A histidine on a short helix sat in the middle of this site, on a bacterial ABM domain-containing protein. The binder was a 119-residue nanobody. Every structure and binding effect here was computed, and none was measured.

Target: MQAHTEALEITTFRLQDCTWRTFLRANAEVDAWLRRQPGFRWRRIARRRDGTVVDMLLWDSVAHGTAAARRLMRELRGAAIHALIDPNTVSWDIAPVQHVSGEARDGREADAETETDSLAA

Starting nanobody: QWQLVESGGGLVQAGGSLRLSCTASGFTVSDYVVGWYRQTAGNEREWVAFITSGGSTYYADSVKGRFTISRDNAKNTVYLQMNSLKPEDTAVYYCATSRISSARYTRYWGQGTPVTVSS

In silico complex, binder last:
């Protein structure tokens, strides 16, 4: 049963001909909004060498992440990020975390050790 | 039912000005990000300027200081004031917005309005 484990949301996309700085500016309001969402834990944004943006969010559960995604679509529908992302390149998924290792970074307890790094690292 | 209709394109001499209009129906422009893209033959559309629901404006580096985007909510219309036009600004200009519904992400485009800047 996976229903009540923490969940990792991963979104990948290419930018619509904008600079990284412009994209980061647009994300300030998304970050502020995320901090108010039930079940939000943390966010990491990385860039692959080919320019693909990898946006990773940790949630208390799949249900928390799914509900937040729907609220974002309603509450931030007018936000700048929607003009800066190439919609034809968006891939979105959310999955329950099945294994954790490493230390808790923000003082939160984790089941055993917690590690959120990519396996390809 | 969502529609965007551009107008105001035409032929103008370098250094001149044009004002493009984009009138929306089926949605309220102040609820979404709305903006302008342009396309030259054989190239992908590039963004030019957009205005957020909160009124913040964004400009491509190539047009900063020369173009101004604005919105008239009573007319449900977004404008692009283009000043100090250059031959490089010649393109078909498209108005666009993004509709976000149930984790779907759809970009809606107008028909385009051609702008030609002669030297």
């Amino acid at each position: 049963m996976q229903a009540h484990t923490e969940a990792l949301e991963i979104t990948t996309f290419r930018l619509q001909d904008c600079t990284w700085r412009t994209f980061l500016r647009a994300n300030a309001e998304v970050d502020a909004w995320l901090r108010r969402q039930p079940g939000f834990r943390w966010r990491r944004i990385a860039r692959r060498r080919d320019g693909t943006v990898v946006d990773m969010l940790l949630w208390d559960s799949v249900a928390h992440g799914t509900a937040a995604a729907r609220r974002l679509m309603r509450e931030l529908r007018g936000a700048a990020i929607h003009a800066l992302i190439d919609p034809n390149t968006v891939s979105w998924d959310i999955a329950p975390v099945q294994h954790v290792s490493g230390e808790a970074r923000d003082g939160r307890e984790a089941d055993a050790e917690t590690e959120t790094d990519s396996l390809a690292a | 039912q969502w529609q965007l209709v551009e107008s105001g394109g035409g032929l103008v001499q370098a250094g001149g000005s044009l004002r493009l209009s984009c009138t929306a129906s089926g949605f309220t422009v102040s609820d979404y990000v709305v903006g302008w893209y342009r396309q030259t033959a054989g190239n992908e559309r590039e963004w030019v300027a957009f205005i957020t629901s909160g009124g913040s404006t964004y400009y491509a580096d190539s047009v900063k200081g020369r173009f101004t985007i604005s919105r008239d909510n009573a007319k449900n219309t977004v404008y692009l004031q283009m000043n100090s036009l250059k031959p490089e600004d010649t393109a078909v200009y498209y108005c666009a917005t993004s509709r976000i519904s149930s984790a779907r992400y759809t970009r809606y485009w107008g028909q385009g309005t051609p702008v030609t800047v002669s030297s």

Numbering runs sequentially along each chain, not by an antibody scheme. That histidine, target H82, initially met binder V33, S98, I100, Y105 and R107. Nearby, CDR1 held target R77, while CDR2 covered target G78, A80, A83 and L84.

## Design 1: V33K and S53T

The bottom line on V33K with S53T was far poorer predicted binding than the start. Binder V33 had rested against target H82 and A83, and binder S53 had shared a backbone hydrogen bond with target G78. No reliable pose emerged. Lysine may have been too long and charged for valine's spot, but neither change was tested alone.

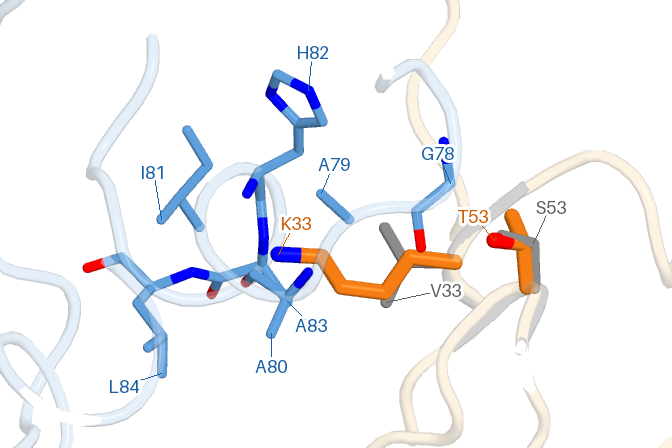
V33K and S53T overlaid on the earlier pose, with old side chains gray, new ones orange and target residues, including G78, H82 and A83, blue. These views use one predicted model apiece and draw its polar contacts as dashes; the description keeps to bonds found in a majority of the models.

## Design 2: F50Y and Y105F

F50Y with Y105F was predicted to be strongly affinity-reducing, and left the pose uncertain. Binder F50 had covered target A80, A83 and L84, a nonpolar patch where an added hydroxyl might fit badly. Binder Y105 had hydrogen-bonded to the target's H82 backbone, which a phenylalanine side chain cannot do. Either could have mattered.

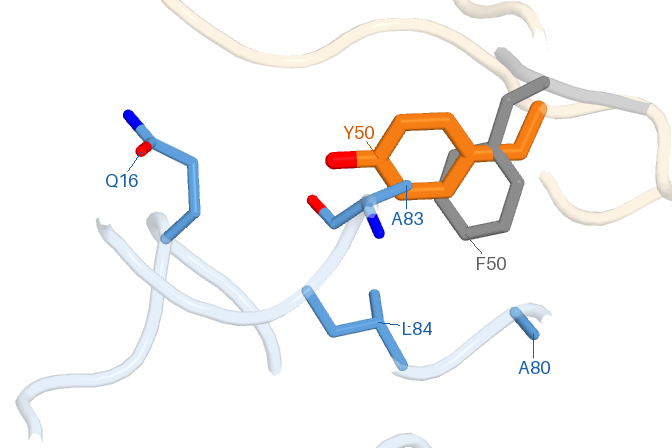
F50Y overlaid on the earlier pose, near target A80, A83 and L84.

## Design 3: S53Y and Y105M

As far as predicted binding went, S53Y with Y105M was beneficial, and this became the current lead. In CDR2, Y53 kept the backbone bond to target G78, hydrogen-bonded to target E29 and reached L76 and A79. In CDR3, M105 gave up the bond to target H82 but touched I85 as well as H82 and P87. Binder S98 also settled against target H82. Broader contact probably helped, though the credit could not be divided.

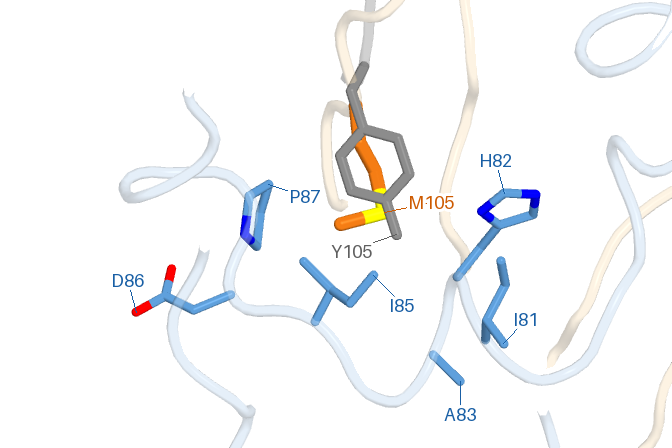
Y105M beside target H82, I85 and P87.

## Design 4: Y32V

Y32V fell far short of the current lead in predicted binding. In CDR1, Y32 had lain against target R77, and with valine the nanobody could not be placed reliably. An aromatic ring offers arginine a broad face, which a short branched side chain probably could not replace.

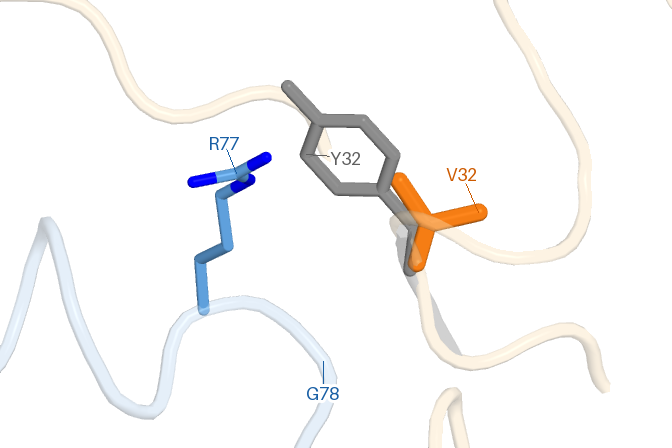
Y32V overlaid on the earlier pose, near target R77 and G78.

## Design 5: Y32D and V33Q

For Y32D with V33Q, the upshot was much poorer predicted binding, with no dependable pose. The changes removed the ring against target R77 and the small nonpolar group against target H82 and A83. Aspartate can pair with arginine in principle, but that possibility did not rescue this combination.

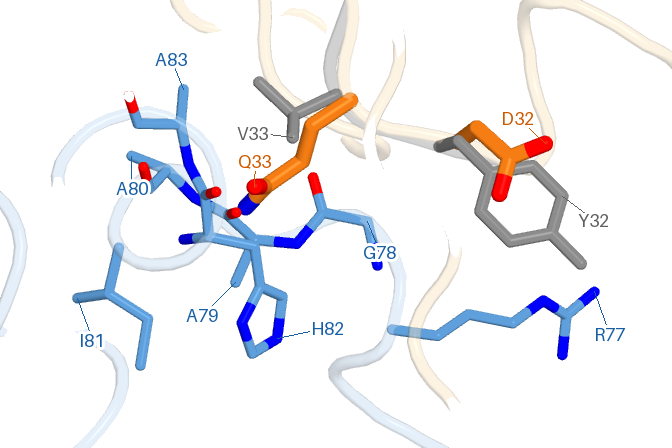
Y32D and V33Q overlaid on the earlier pose, near target R77, H82 and A83.

## Design 6: Y58K

Y58K came out as sharply affinity-reducing in the prediction. In CDR2, Y58 had spanned target R25, A26 and A80, whereas the lysine design had no trustworthy pose. Losing the ring and bringing a positive charge near target R25 were both plausible costs.

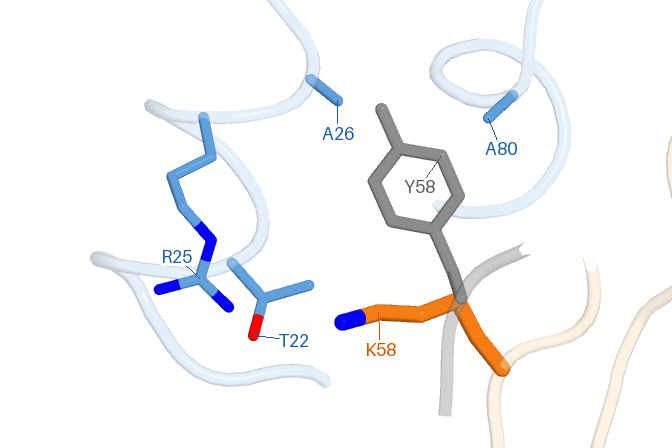
Y58K beside target T22, R25, A26 and A80.

## Design 7: Y32V and F50L

For modelled binding, Y32V with F50L was highly detrimental, and the docking was unresolved. It removed the aromatic rings facing target R77 and the target's A80, A83 and L84 patch. Since Y32V had already fared badly alone, this said little about leucine at binder position 50.

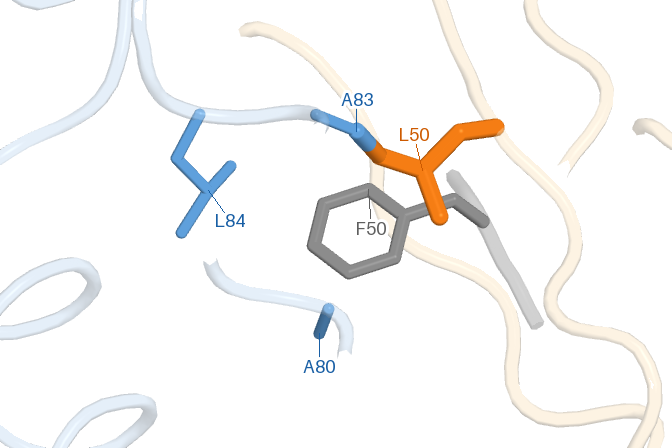
F50L beside target A80, A83 and L84.

## Design 8: T57I and Y58V

T57I with Y58V was predicted to underperform the current lead by a wide margin. Binder T57 had only grazed target R25, while Y58 had lain across target R25, A26 and A80. Losing the ring seemed the likelier cause, although there was no credible pose to check.

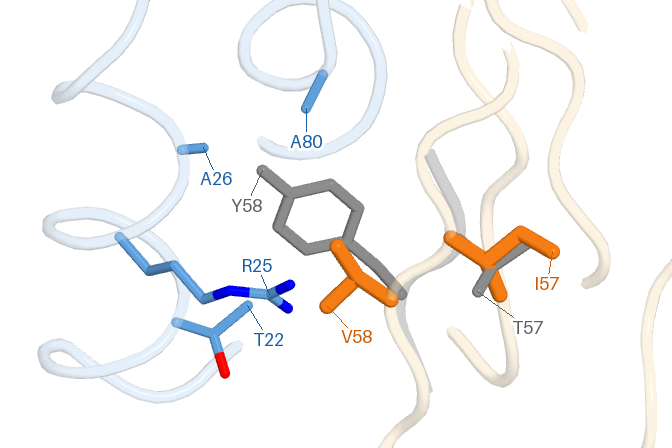
T57I and Y58V overlaid on the earlier pose, near target R25, A26 and A80.

## Design 9: T57I and A103M

The bottom line on T57I with A103M was improved predicted binding, and both were carried forward. Binder A103 had scarcely reached target M73 and W92, but methionine extended onto target A69 and W92, nonpolar partners that plausibly suited it. Binder I57 hydrogen-bonded to target R25 through its backbone, so any role for its side chain in that bond was indirect. Either change could have supplied the gain.

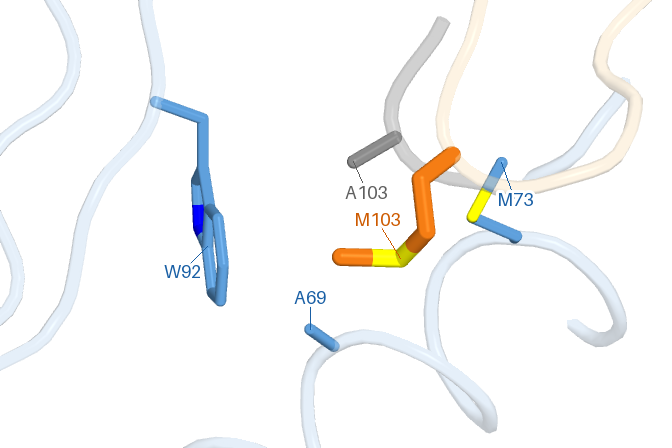
A103M beside target A69, M73 and W92.

## Design 10: M103A and M105Y

M103A with M105Y was computed to be strongly affinity-reducing. Binder M103 had touched target A69 and W92, and binder M105 had touched target H82, I85 and P87. Without them, no convincing pose remained. The starting design had docked with both restored residues, so the contacts did not fully explain a drop this large.

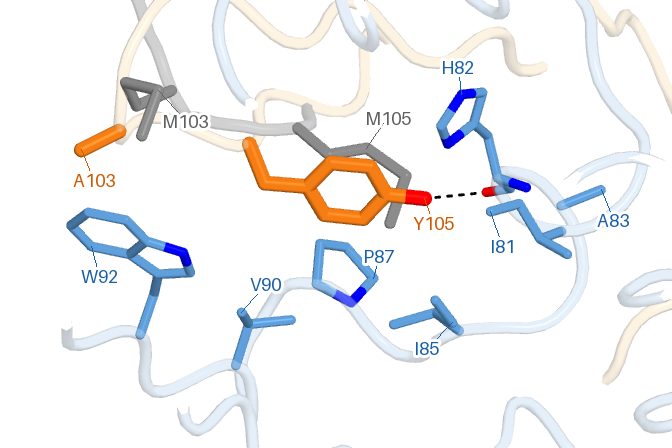
M103A and M105Y beside target H82, I85, P87 and W92.

## Design 11: I100L

In terms of predicted binding, I100L was beneficial, and it joined the current lead. In CDR3, I100 had contacted target M73, R77 and H82, while leucine kept only M73 and H82. Its different branching may have fitted more comfortably, but the contacts alone did not account for the gain.

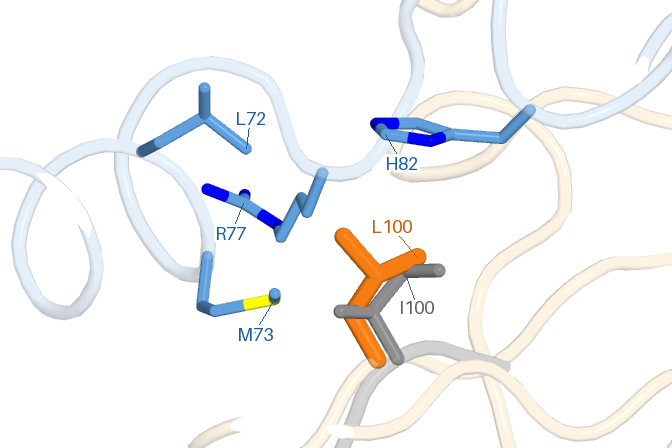
I100L beside target M73, R77 and H82.

## Design 12: Y32Q

Y32Q trailed far behind the current lead in predicted binding and gave no reliable placement. Binder Y32 had again been resting on target R77. Glutamine is longer and more polar than valine, yet both fared badly, suggesting that the ring itself mattered.

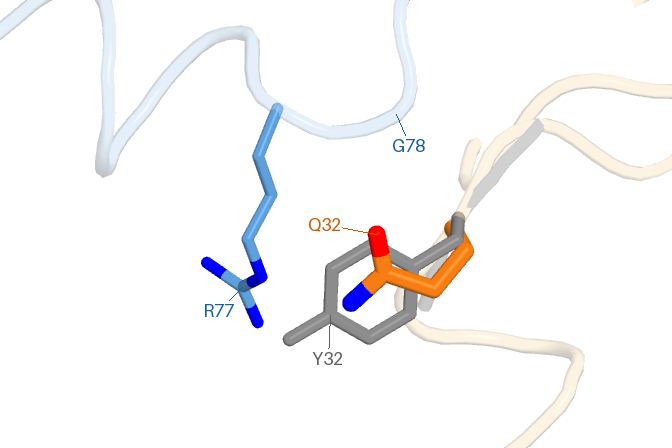
Y32Q beside target R77 and G78.

## Design 13: Y58S and L100Y

Y58S with L100Y came down to much poorer predicted binding. Binder Y58 had covered target T22, R25, A26 and A80, and serine made no lasting contact. Binder Y100 kept target M73 and H82, adding contact with R77 and a hydrogen bond to H82. Among other shifts, binder D31 stopped packing against target R77, and binder K64 approached the like-charged target R25. The lost ring at binder position 58 fitted the earlier pattern, but Y100 could not be cleared.

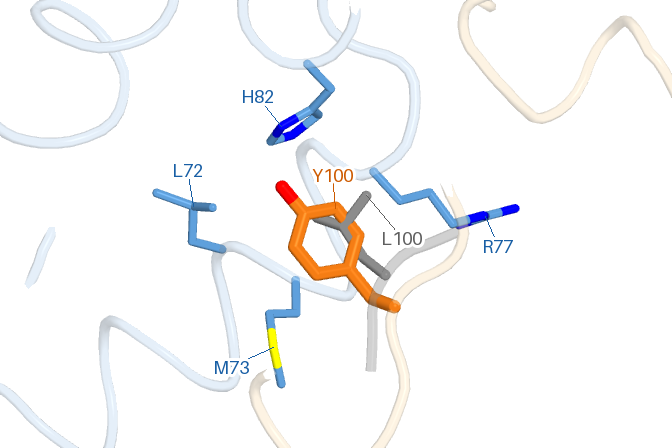
L100Y beside target M73, R77 and H82.

## Design 14: T52M and Y53W

The prediction marked T52M with Y53W as heavily affinity-reducing, with the pose in doubt. Binder T52 had sat against target A80. Binder Y53 had been hydrogen-bonding to target E29 and the backbones of E75 and G78. Enlarging both neighbours may have crowded CDR2, and tryptophan also lacks tyrosine's hydroxyl.

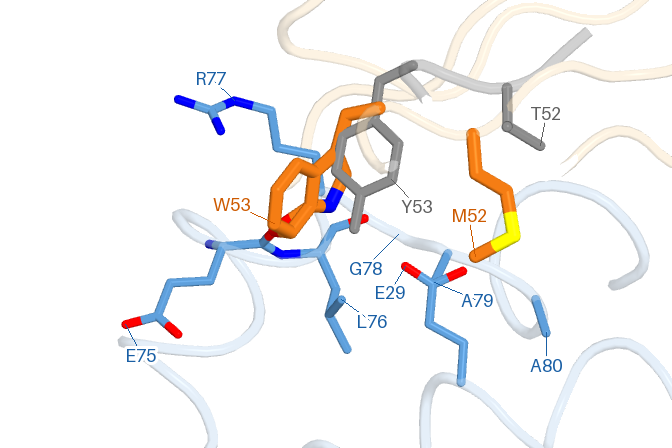
T52M and Y53W beside target E29, E75, G78 and A80.

## Design 15: Y53S and M103A

As for expected binding, Y53S with M103A was detrimental, though less severely. Binder S53 held on to target G78 but lost E29, E75, L76 and A79. Binder A103 lost target A69 and W92 and merely brushed M73. Both smaller residues covered less of the target, which probably explained the decline.

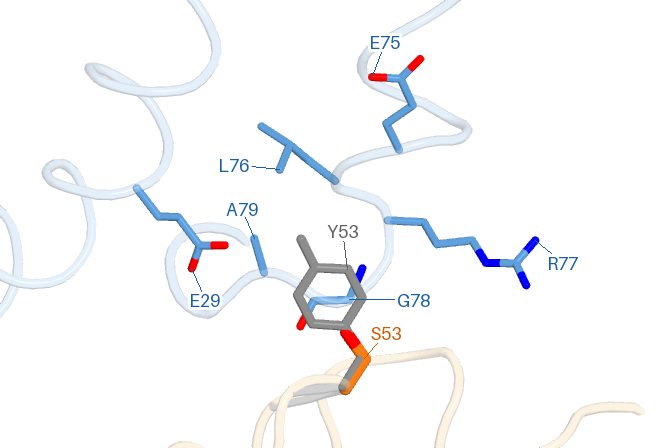
Y53S beside target E29, E75, L76, G78 and A79.

## Design 16: R107L

R107L stood far below the current lead in predicted binding and yielded no dependable pose. In CDR3, R107 had hydrogen-bonded to target Q16 and the backbones of H82 and I85, while leaning on P87. Leucine's side chain cannot donate hydrogen bonds, so losing that network was the likely cause.

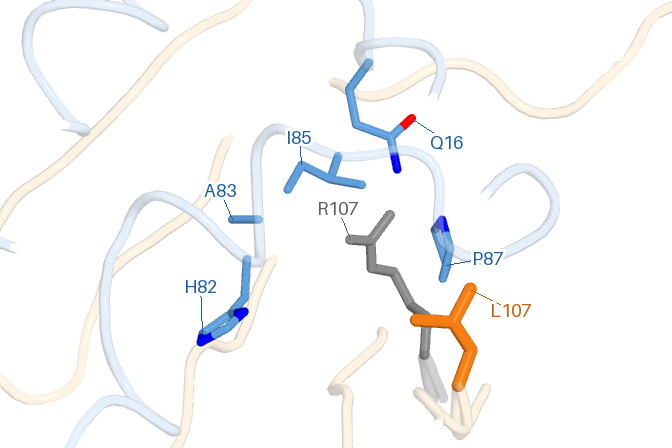
R107L beside target Q16, H82, I85 and P87.

## Design 17: T52Q and S102T

The verdict on T52Q with S102T was far poorer predicted binding. Binder Q52 kept target A80 and added contact with A79, plus hydrogen bonds to E29 and the A80 backbone. Binder position 102 only skimmed target M73 either way. Binder R107 gained a bond to target A83, while binder M103 lost target A69. These contacts did not explain so large a drop, though burying a polar amide can cost more than its bonds repay.

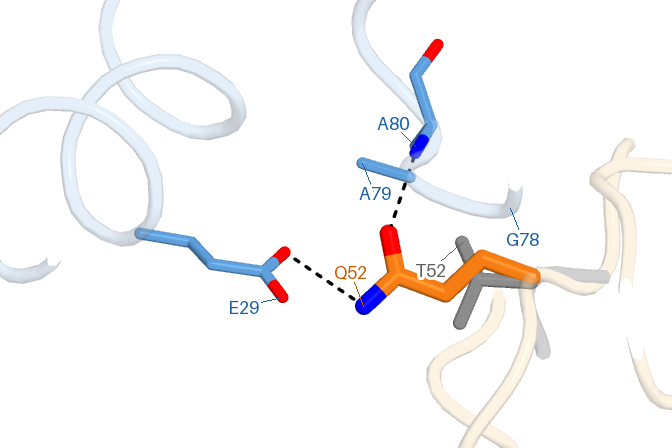
T52Q beside target E29, A79 and A80.

## Design 18: Y53N and I57E

Y53N with I57E was modelled as strongly affinity-reducing. Binder N53 retained only target G78, giving up tyrosine's reach to E29, E75, L76 and A79. Binder E57 kept the backbone bond to target R25 but formed no salt bridge with it. The visible losses lay at binder position 53, although glutamate may have contributed.

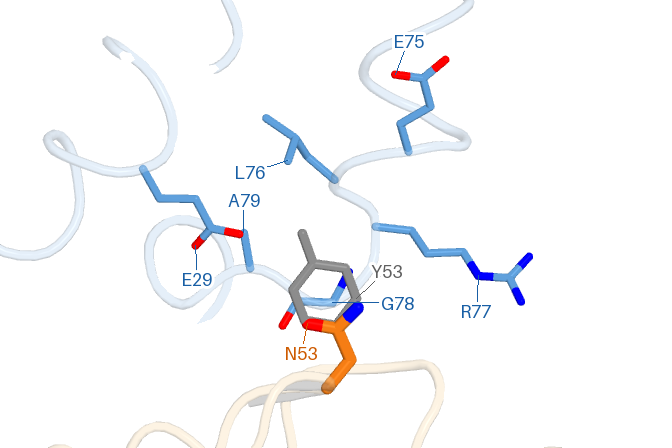
Y53N beside target E29, L76, G78 and A79.

## Design 19: D31E

As far as predicted binding went, D31E was about neutral, so the current lead stayed. In CDR1, glutamate kept the salt bridge to target R77 but lost aspartate's packing against it. The charge pairing apparently tolerated either length.

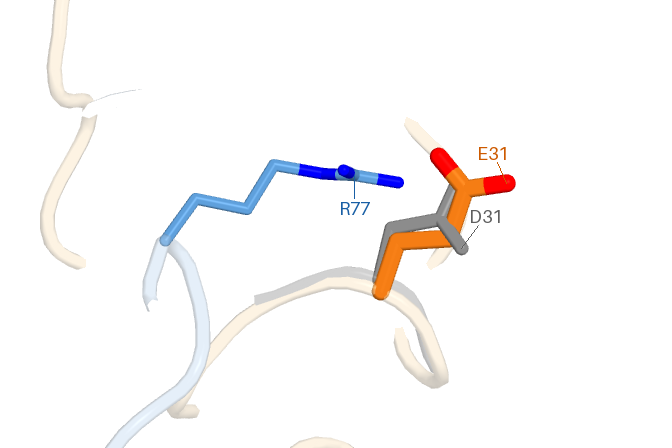
D31E beside target R77.

## What the predictions favored

Design 11 was the best overall, with far better predicted binding than the start. It carried S53Y, T57I, I100L, A103M and Y105M.

Final nanobody: QWQLVESGGGLVQAGGSLRLSCTASGFTVSDYVVGWYRQTAGNEREWVAFITYGGSIYYADSVKGRFTISRDNAKNTVYLQMNSLKPEDTAVYYCATSRLSSMRMTRYWGQGTPVTVSS

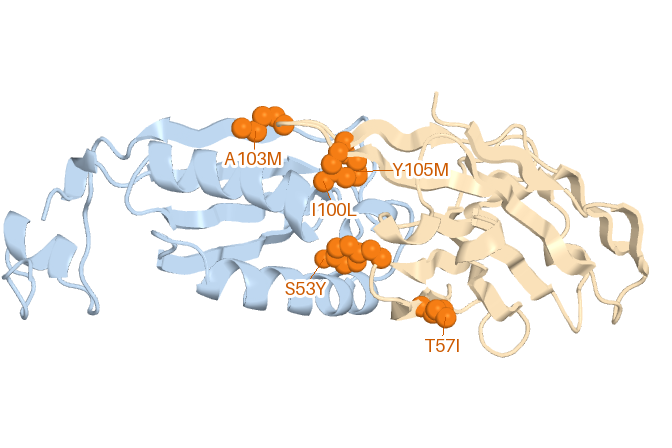
The whole final complex, with the target pale blue, the binder pale orange and side chains that differ from the start as orange spheres.

The predictions favored a CDR3 that surrounded target H82 and its neighbours with nonpolar side chains: leucine at 100, methionine at 105, and methionine at 103 reaching target A69 and W92. Binder S98 and R107 supplied hydrogen bonds to the target backbone. Of the retained changes, only I100L was tested alone.

They also favored binder tyrosines at 32 against target R77, at 53 between target E29 and the G78 loop, and at 58 along the target helix bearing R25. Binder V33, F50 and T52 covered the target's alanine-rich stretch, binder I57 offered its backbone to target R25, and either acidic residue served at binder position 31.

The clearest things to avoid were replacing the binder's rings at 32 or 58 with nonaromatic residues and removing its hydrogen-bond donors at 107. Larger or more polar residues at binder positions 33, 50 and 52 also looked unfavorable, though only in paired changes. Extra hydrogen bonds alone did not guarantee better predicted binding.